# A helical minibinder against a SnoaL-like protein

The surface we are looking at is part helix and part sheet. It belongs to a SnoaL-like domain-containing protein from Rhodobacterales, whose N-terminal helix lies beside a strand, presenting hydrophobic side chains among several acidic ones. An 89-residue minibinder covers this patch with its second and third helices.

Here is the target: MDYDAFAIAWEAAWNSHDLDRILGHYAEDVVFRSQKAMRLVGHGELHGKAALCAYWSRALEAQPDLSFIVVDVLHGHGMMVITYRNQRDVLAAETLRFGADGLVVEASACHKP

And here is the starting binder: SEEETKREAFELLDDYFEFVGRAQRRLRRLQAAADRGGDPGAVERARALFDAAAEAYGVLLEKIADGTLTPAEIVRFRRELAYFIRFSQ

Predicted starting complex, target first:
Amino acid sequence: MDYDAFAIAWEAAWNSHDLDRILGHYAEDVVFRSQKAMRLVGHGELHGKAALCAYWSRALEAQPDLSFIVVDVLHGHGMMVITYRNQRDVLAAETLRFGADGLVVEASACHKP
Amino acid sequence: SEEETKREAFELLDDYFEFVGRAQRRLRRLQAAADRGGDPGAVERARALFDAAAEAYGVLLEKIADGTLTPAEIVRFRRELAYFIRFSQ
Repeated sequence: MDYDAFAIAWEAAWNSHDLDRILGHYAEDVVFRSQKAMRLVGHGELHGKAALCAYWSRALEAQPDLSFIVVDVLHGHGMMVITYRNQRDVLAAETLRFGADGLVVEASACHKP
Repeated sequence: SEEETKREAFELLDDYFEFVGRAQRRLRRLQAAADRGGDPGAVERARALFDAAAEAYGVLLEKIADGTLTPAEIVRFRRELAYFIRFSQ
């Protein structure tokens, strides 16, 4: 898998606001961690694509102007980190760990305080 | 000013169009090289880049035609193009 190609597709999916397209990158049994998820849906650790879908549906509804621009892509072993800025120029990062099928099985969203 | 915003929007559209053309030619070149045993990862990156840039160009064109493009969006599209250019190298 090419991590730079993944990051380009990931950014485009988010900027499309097409939830199915965004979720298509993630495994059915994904574990996703985010402080924003804790604040929005009451859980900072989400298990499974259904829980992630519910959270991101609410996030997109709350932010109809949501827009990401990738800043940098860090390559790891079976994982990557995408650093990006949102529509308010706030720096954030998402860590992504991949399963054998190339889908994200574990991710954490981190935001500049 | 409104006139300055319109000029910036059309310059941005032109820059996107030129980049999409370059991205397409690079993709075709890398596909040909991959057929001769080249790097399939380079093809994957070039395809992702071309698809993303073409999609962004289409959205930009529609917003210009509809008169819905805002100055803040001009800034975001310009920054995204800079990202595409950086990744094309």

Binder helix 2 lies against target residues D2, A5 and I8 and reaches R21. Helix 3 spans the target's first helix and its strand from I69 to V73.

Every structure and every binding outcome we discuss is a computational prediction, with no measurement behind it. Each design makes one substitution in the best binder so far, which we call the reference.

## Around the rim of the interface

We begin with A72F, on binder helix 3, where the alanine has no consistent partner on the target. Predicted binding is essentially unchanged, and the starting binder remains the reference. The new ring rests against target D65, while contacts elsewhere rearrange: binder R76 reaches target N15 and H17, but links to target I8, V71 and D89 are lost. The gains and losses may simply cancel.

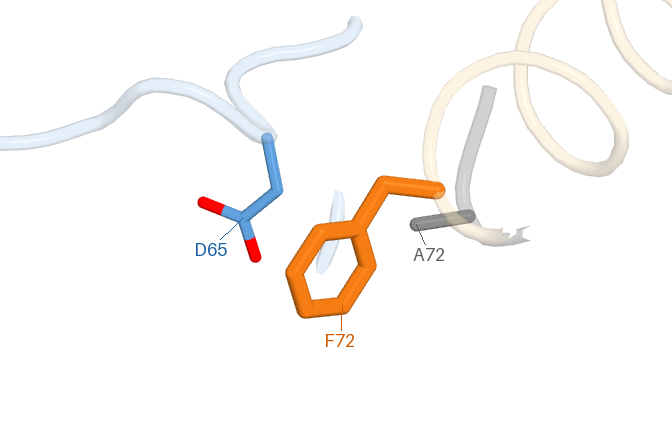
A72F near target D65, with the old binder laid onto the new pose, the old side chain gray, the new one orange and target residues blue. These views use one predicted model apiece and draw its polar contacts as dashes; the description keeps to bonds found in a majority of the models.

Farther along that helix, R86M replaces an arginine that hydrogen-bonds to the backbone of target V71. This design is predicted to bind much more weakly. It cannot be placed reliably on the target, perhaps because a methionine side chain has no hydrogen bond to donate to the strand.

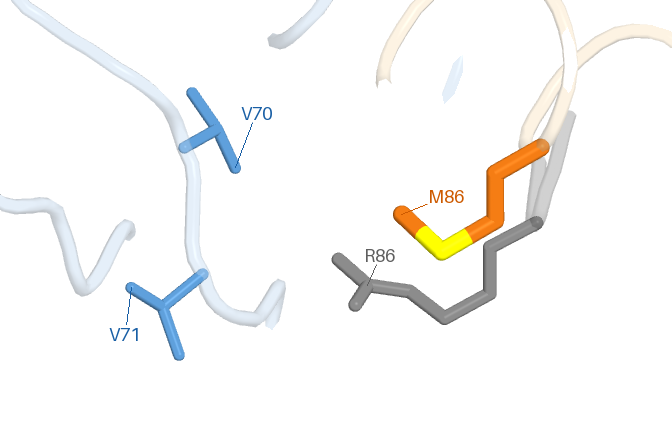
R86M beside target V70 and V71.

On helix 2, binder R45 lies against target D2 and forms a salt bridge with it. With R45F, predicted binding is greatly reduced. The position of the binder becomes uncertain, and a reasonable inference is that an aromatic ring cannot stand in for a positive charge at this acidic end of the target.

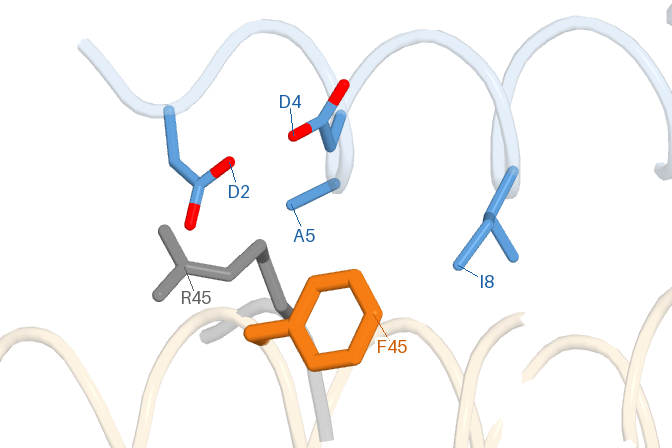
R45F with target D2, D4, A5 and I8.

## Between the target's helix and strand

Now consider Y83F, which removes the hydroxyl from a binder tyrosine nestled against target I8, E11 and V70. The design is predicted to bind more tightly and becomes the reference. Phenylalanine keeps the same neighbours, so the ring seems to do the work, while the hydroxyl may have been costly to bury.

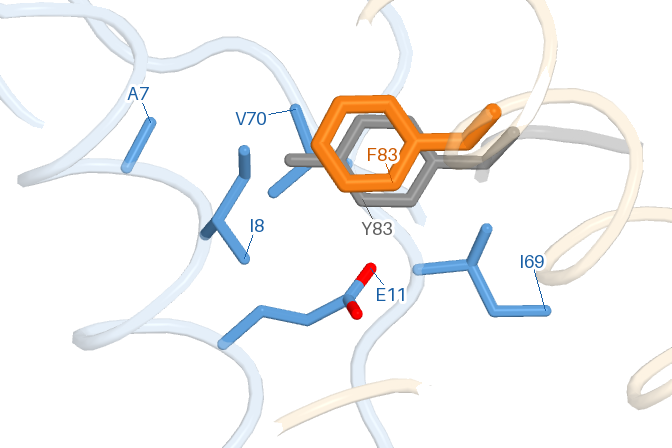
Y83F among target I8, E11 and V70.

In this reference, binder R86 forms a salt bridge with target D72 as well as its hydrogen bond to V71. The substitution R86W is far inferior by the score, and no dependable complex emerges. As with methionine, a large, mostly nonpolar side chain seems unable to replace arginine's charge and flexible hydrogen bonding.

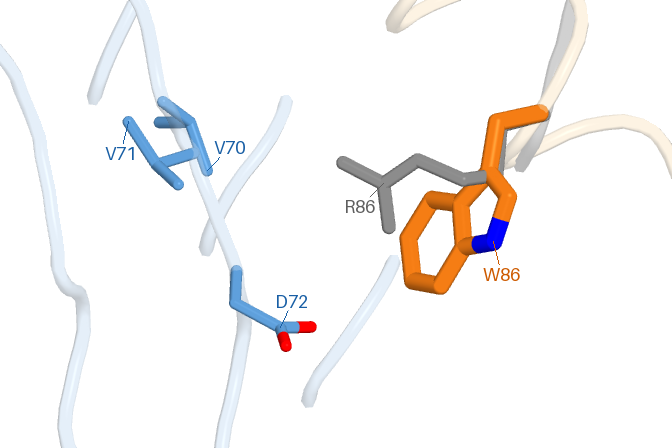
R86W laid onto the earlier design's pose, near target V70, V71 and D72.

Next door, binder F87 sits against target D4 and V73. Changing it to glutamate, F87E, is predicted to be strongly deleterious. There is no trustworthy arrangement to inspect, but the substitution removes a hydrophobic ring and would bring a negative charge close to an aspartate.

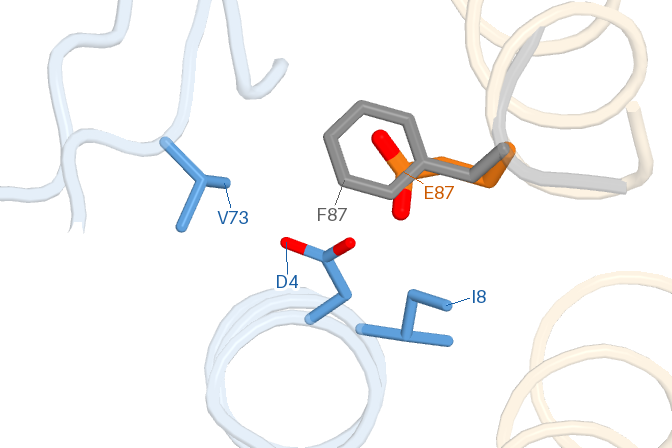
F87E laid onto the earlier design's pose, with target D4, I8 and V73.

What about the opposite charge, F87R, in place of the same ring against target D4 and V73? Predicted binding is again greatly reduced, with no settled placement for the binder. Since both charges fare badly, the likelier common cause is the loss of hydrophobic packing.

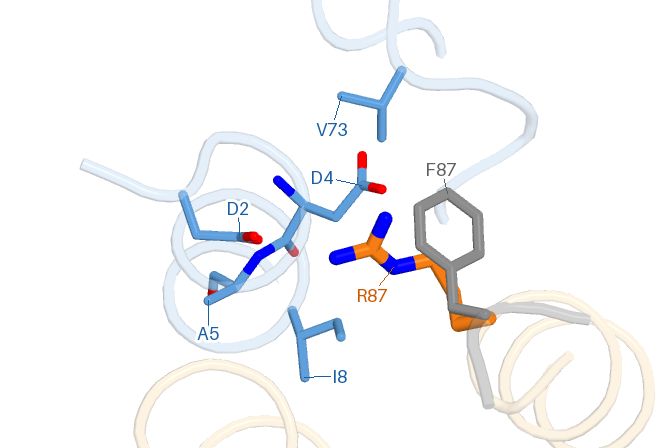
F87R laid onto the earlier design's pose, near target D4, I8 and V73.

## The polar flanks

Back on helix 2, E55Y replaces the binder glutamate that pairs with target R21. This design is predicted to bind more weakly, so glutamate stays. The tyrosine leans on target S16 instead, a contact that apparently does not repay the lost salt bridge.

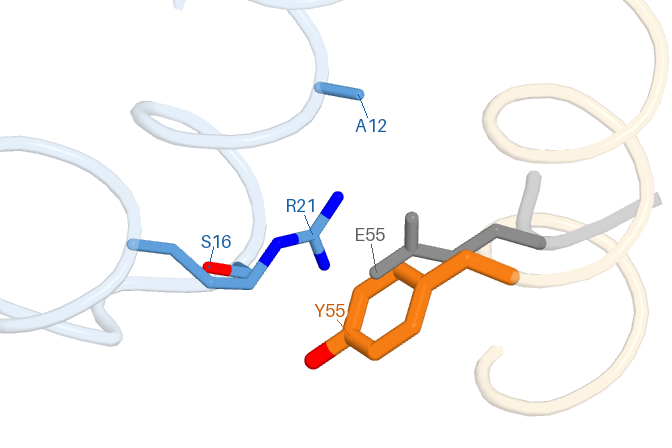
E55Y with target A12, S16 and R21.

On helix 3, binder R76 hydrogen-bonds to target S67 and to the backbones of S67 and N86, and lies against S67, I69 and Q87. With R76Q, predicted binding is greatly improved, and we carry the substitution forward alongside Y83F. Glutamine keeps just a hydrogen bond to S67, while binder E80 gains contact with target I69. The contacts alone do not explain so large a gain, though a smaller, neutral side chain may let the helix settle more comfortably.

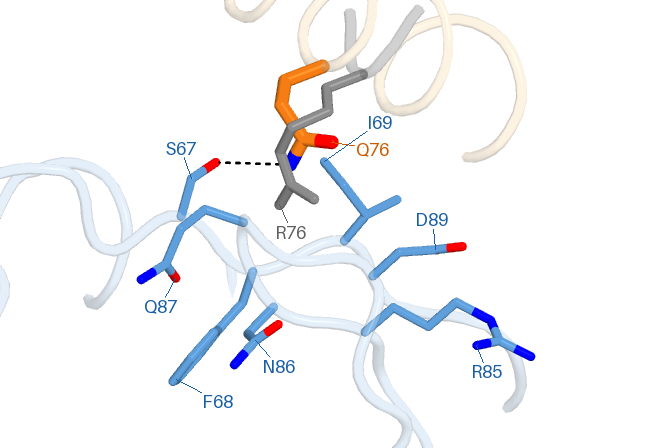
R76Q among target S67, I69, N86 and Q87.

One turn along, binder R79 rests on target I69 and forms a salt bridge with D89. Reversing its charge with R79D gives a design that is far inferior by the score. Aspartate still touches I69, but the salt bridge is gone, as are the hydrogen bonds from binder Q76 to target S67 and from binder E80 to target N15. Losing the charge pair appears to loosen its surroundings too.

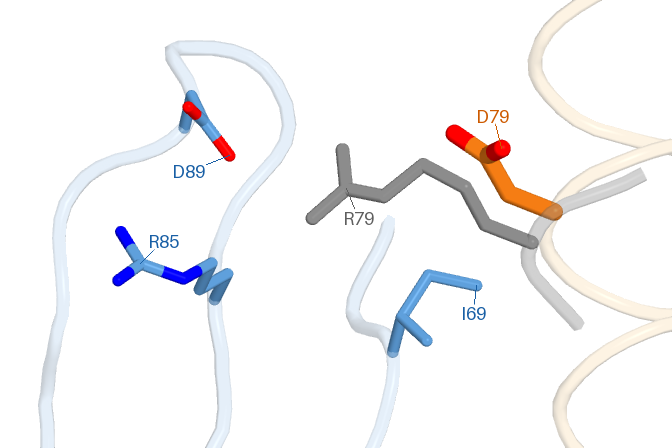
R79D with target I69, R85 and D89.

Binder E80 hydrogen-bonds to target N15 and touches I69 and E11, with its charge close to that of E11. The substitution E80N is predicted to be beneficial, and this design becomes the reference. Asparagine gives up N15, retains I69 and hydrogen-bonds to E11. It probably helps by turning a repulsion between two acids into a favourable polar contact.

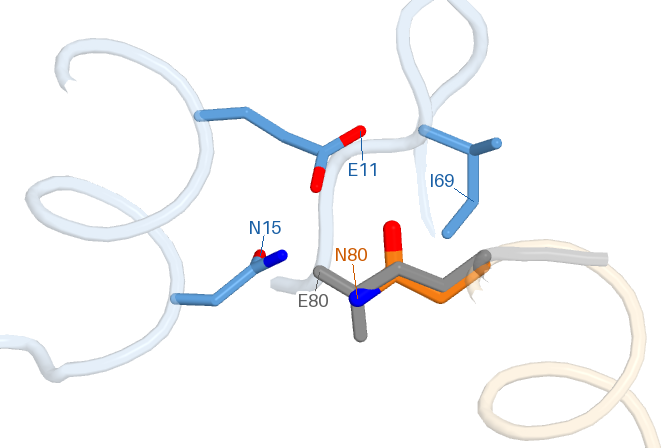
E80N beside target E11, N15 and I69.

We return to binder R79, still touching target I69 and paired with D89, and substitute a small hydrophobic residue, R79V. The design is predicted to bind far more weakly, and its placement on the target is unreliable. Taken with the aspartate result, this suggests that the position needs a long, positive side chain that can reach D89.

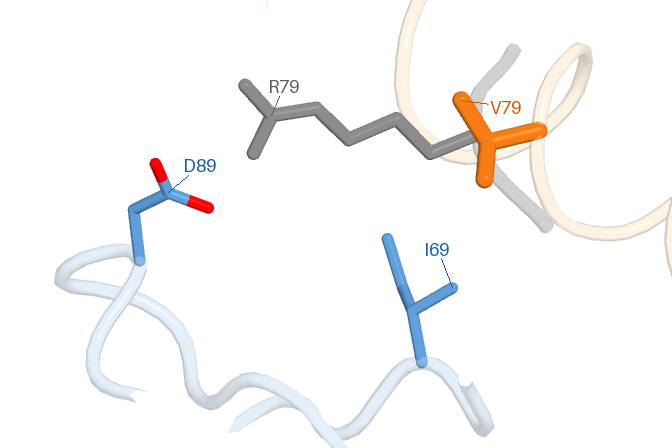
R79V with target I69 and D89.

N80Q adds one methylene to the binder amide that hydrogen-bonds to target E11 and touches I69. Predicted binding is reduced. Glutamine keeps both contacts and even adds a hydrogen bond to target N15, but binder Q76 loses its bond to target S67. The longer side chain may be accommodated at its neighbour's expense.

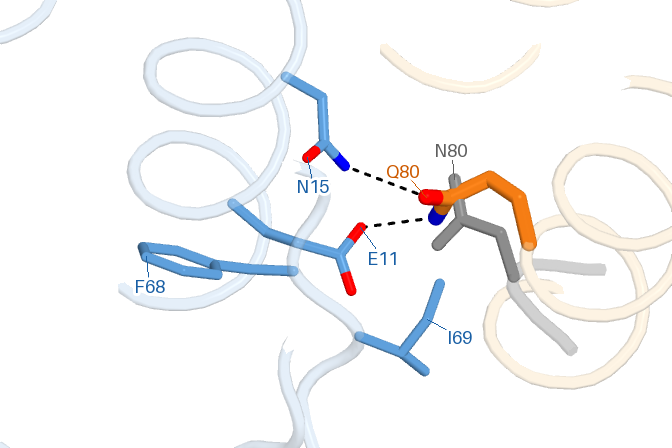
N80Q near target E11, N15 and I69.

Q76N makes the converse change, shortening the binder amide that touches and hydrogen-bonds to target S67. This design is inferior by the score. Asparagine only grazes target S67 and I69, so it is probably too short to hold the bond. Of the three residues seen here, glutamine seems to offer enough reach without arginine's bulk and charge.

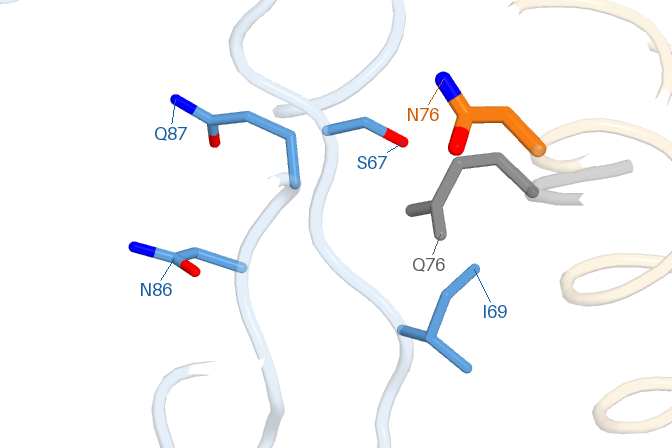
Q76N with target S67, I69, N86 and Q87.

## Along the target's first helix

Binder F84 makes only glancing contact with target E11, and F84R puts a positive charge in its place. The substitution is predicted to be strongly deleterious, leaving no well-defined complex. Such a slight contact does not explain the result; the ring may instead support the binder's own structure.

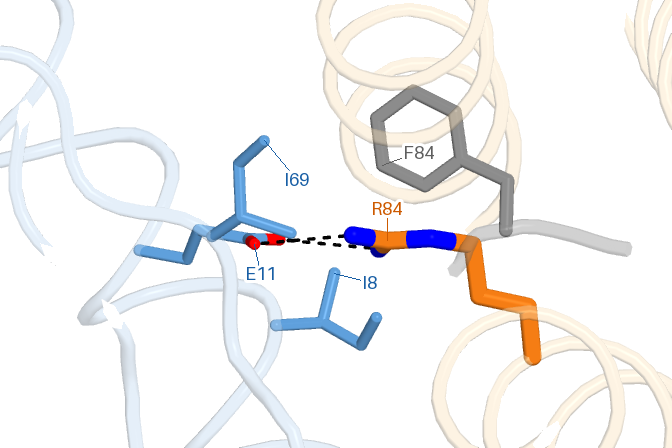
F84R near target I8, E11 and I69.

F84Y adds a hydroxyl to that same ring at the fringe of target E11. It is predicted to be roughly neutral, and the reference keeps phenylalanine. Tyrosine brushes E11 just as lightly, which fits the idea that the ring matters more here than any polar contact with the target.

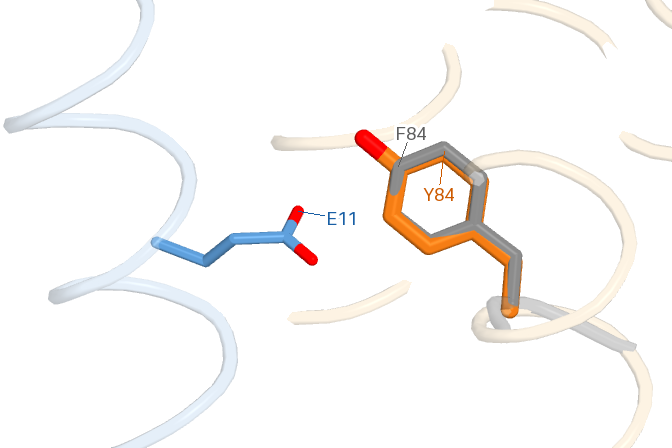
F84Y beside target E11.

With F83L, an aliphatic side chain replaces the binder ring that sits against target I8, E11 and V70. Predicted binding is greatly reduced, and the binder has no convincing position on the target. Both tyrosine and phenylalanine support a defined interface, so this site probably needs the size and flat shape of a ring as well as hydrophobicity.

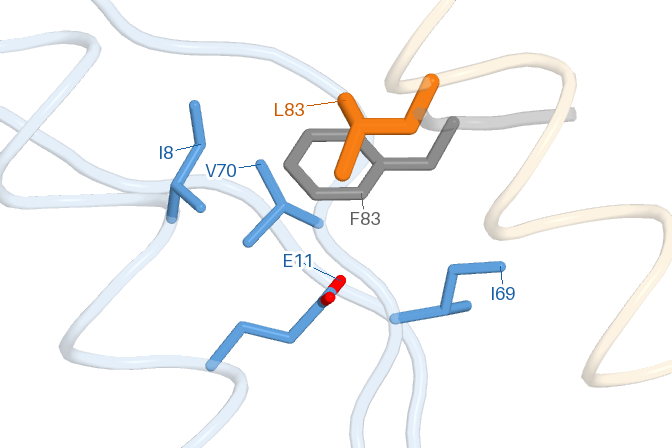
F83L among target I8, E11, I69 and V70.

## The interface as a whole

The best design carries Y83F, R76Q and E80N. It is predicted to bind much more tightly than the starting binder, and its interface is modelled with confidence.

Its sequence is: SEEETKREAFELLDDYFEFVGRAQRRLRRLQAAADRGGDPGAVERARALFDAAAEAYGVLLEKIADGTLTPAEIVQFRRNLAFFIRFSQ

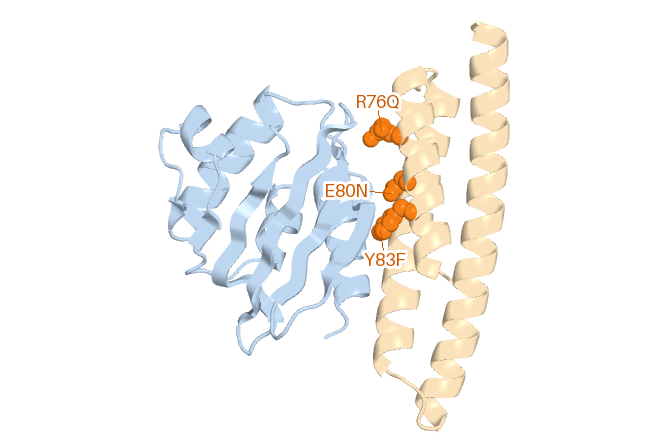
The final complex, with the target pale blue, the binder pale orange and the side chains that differ from the start as orange spheres.

So what does this target want? At the centre, the predictions favor phenylalanine at binder positions 83 and 87, together covering target I8, V70 and V73. Around them, they favor arginines at binder positions 45, 79 and 86, meeting target D2, D89 and the backbone of V70 and V71 respectively, and a glutamate at 55 opposite target R21. Binder E44, A48 and L49 also contact the target's N-terminal region, although no design tests them.

On the polar flank, the predictions favor neutral amides of particular lengths: glutamine at binder position 76 for target S67, and asparagine at 80 for target E11. They also favor keeping an aromatic ring at binder position 84.

They argue against an acid facing target E11 or D89, a charge at binder position 87, arginine at 84, leucine at 83, and hydrophobic replacements for the charged residues around the rim. Extra contacts are no guarantee of better predicted binding here, where the charge and length of each side chain appear to matter more.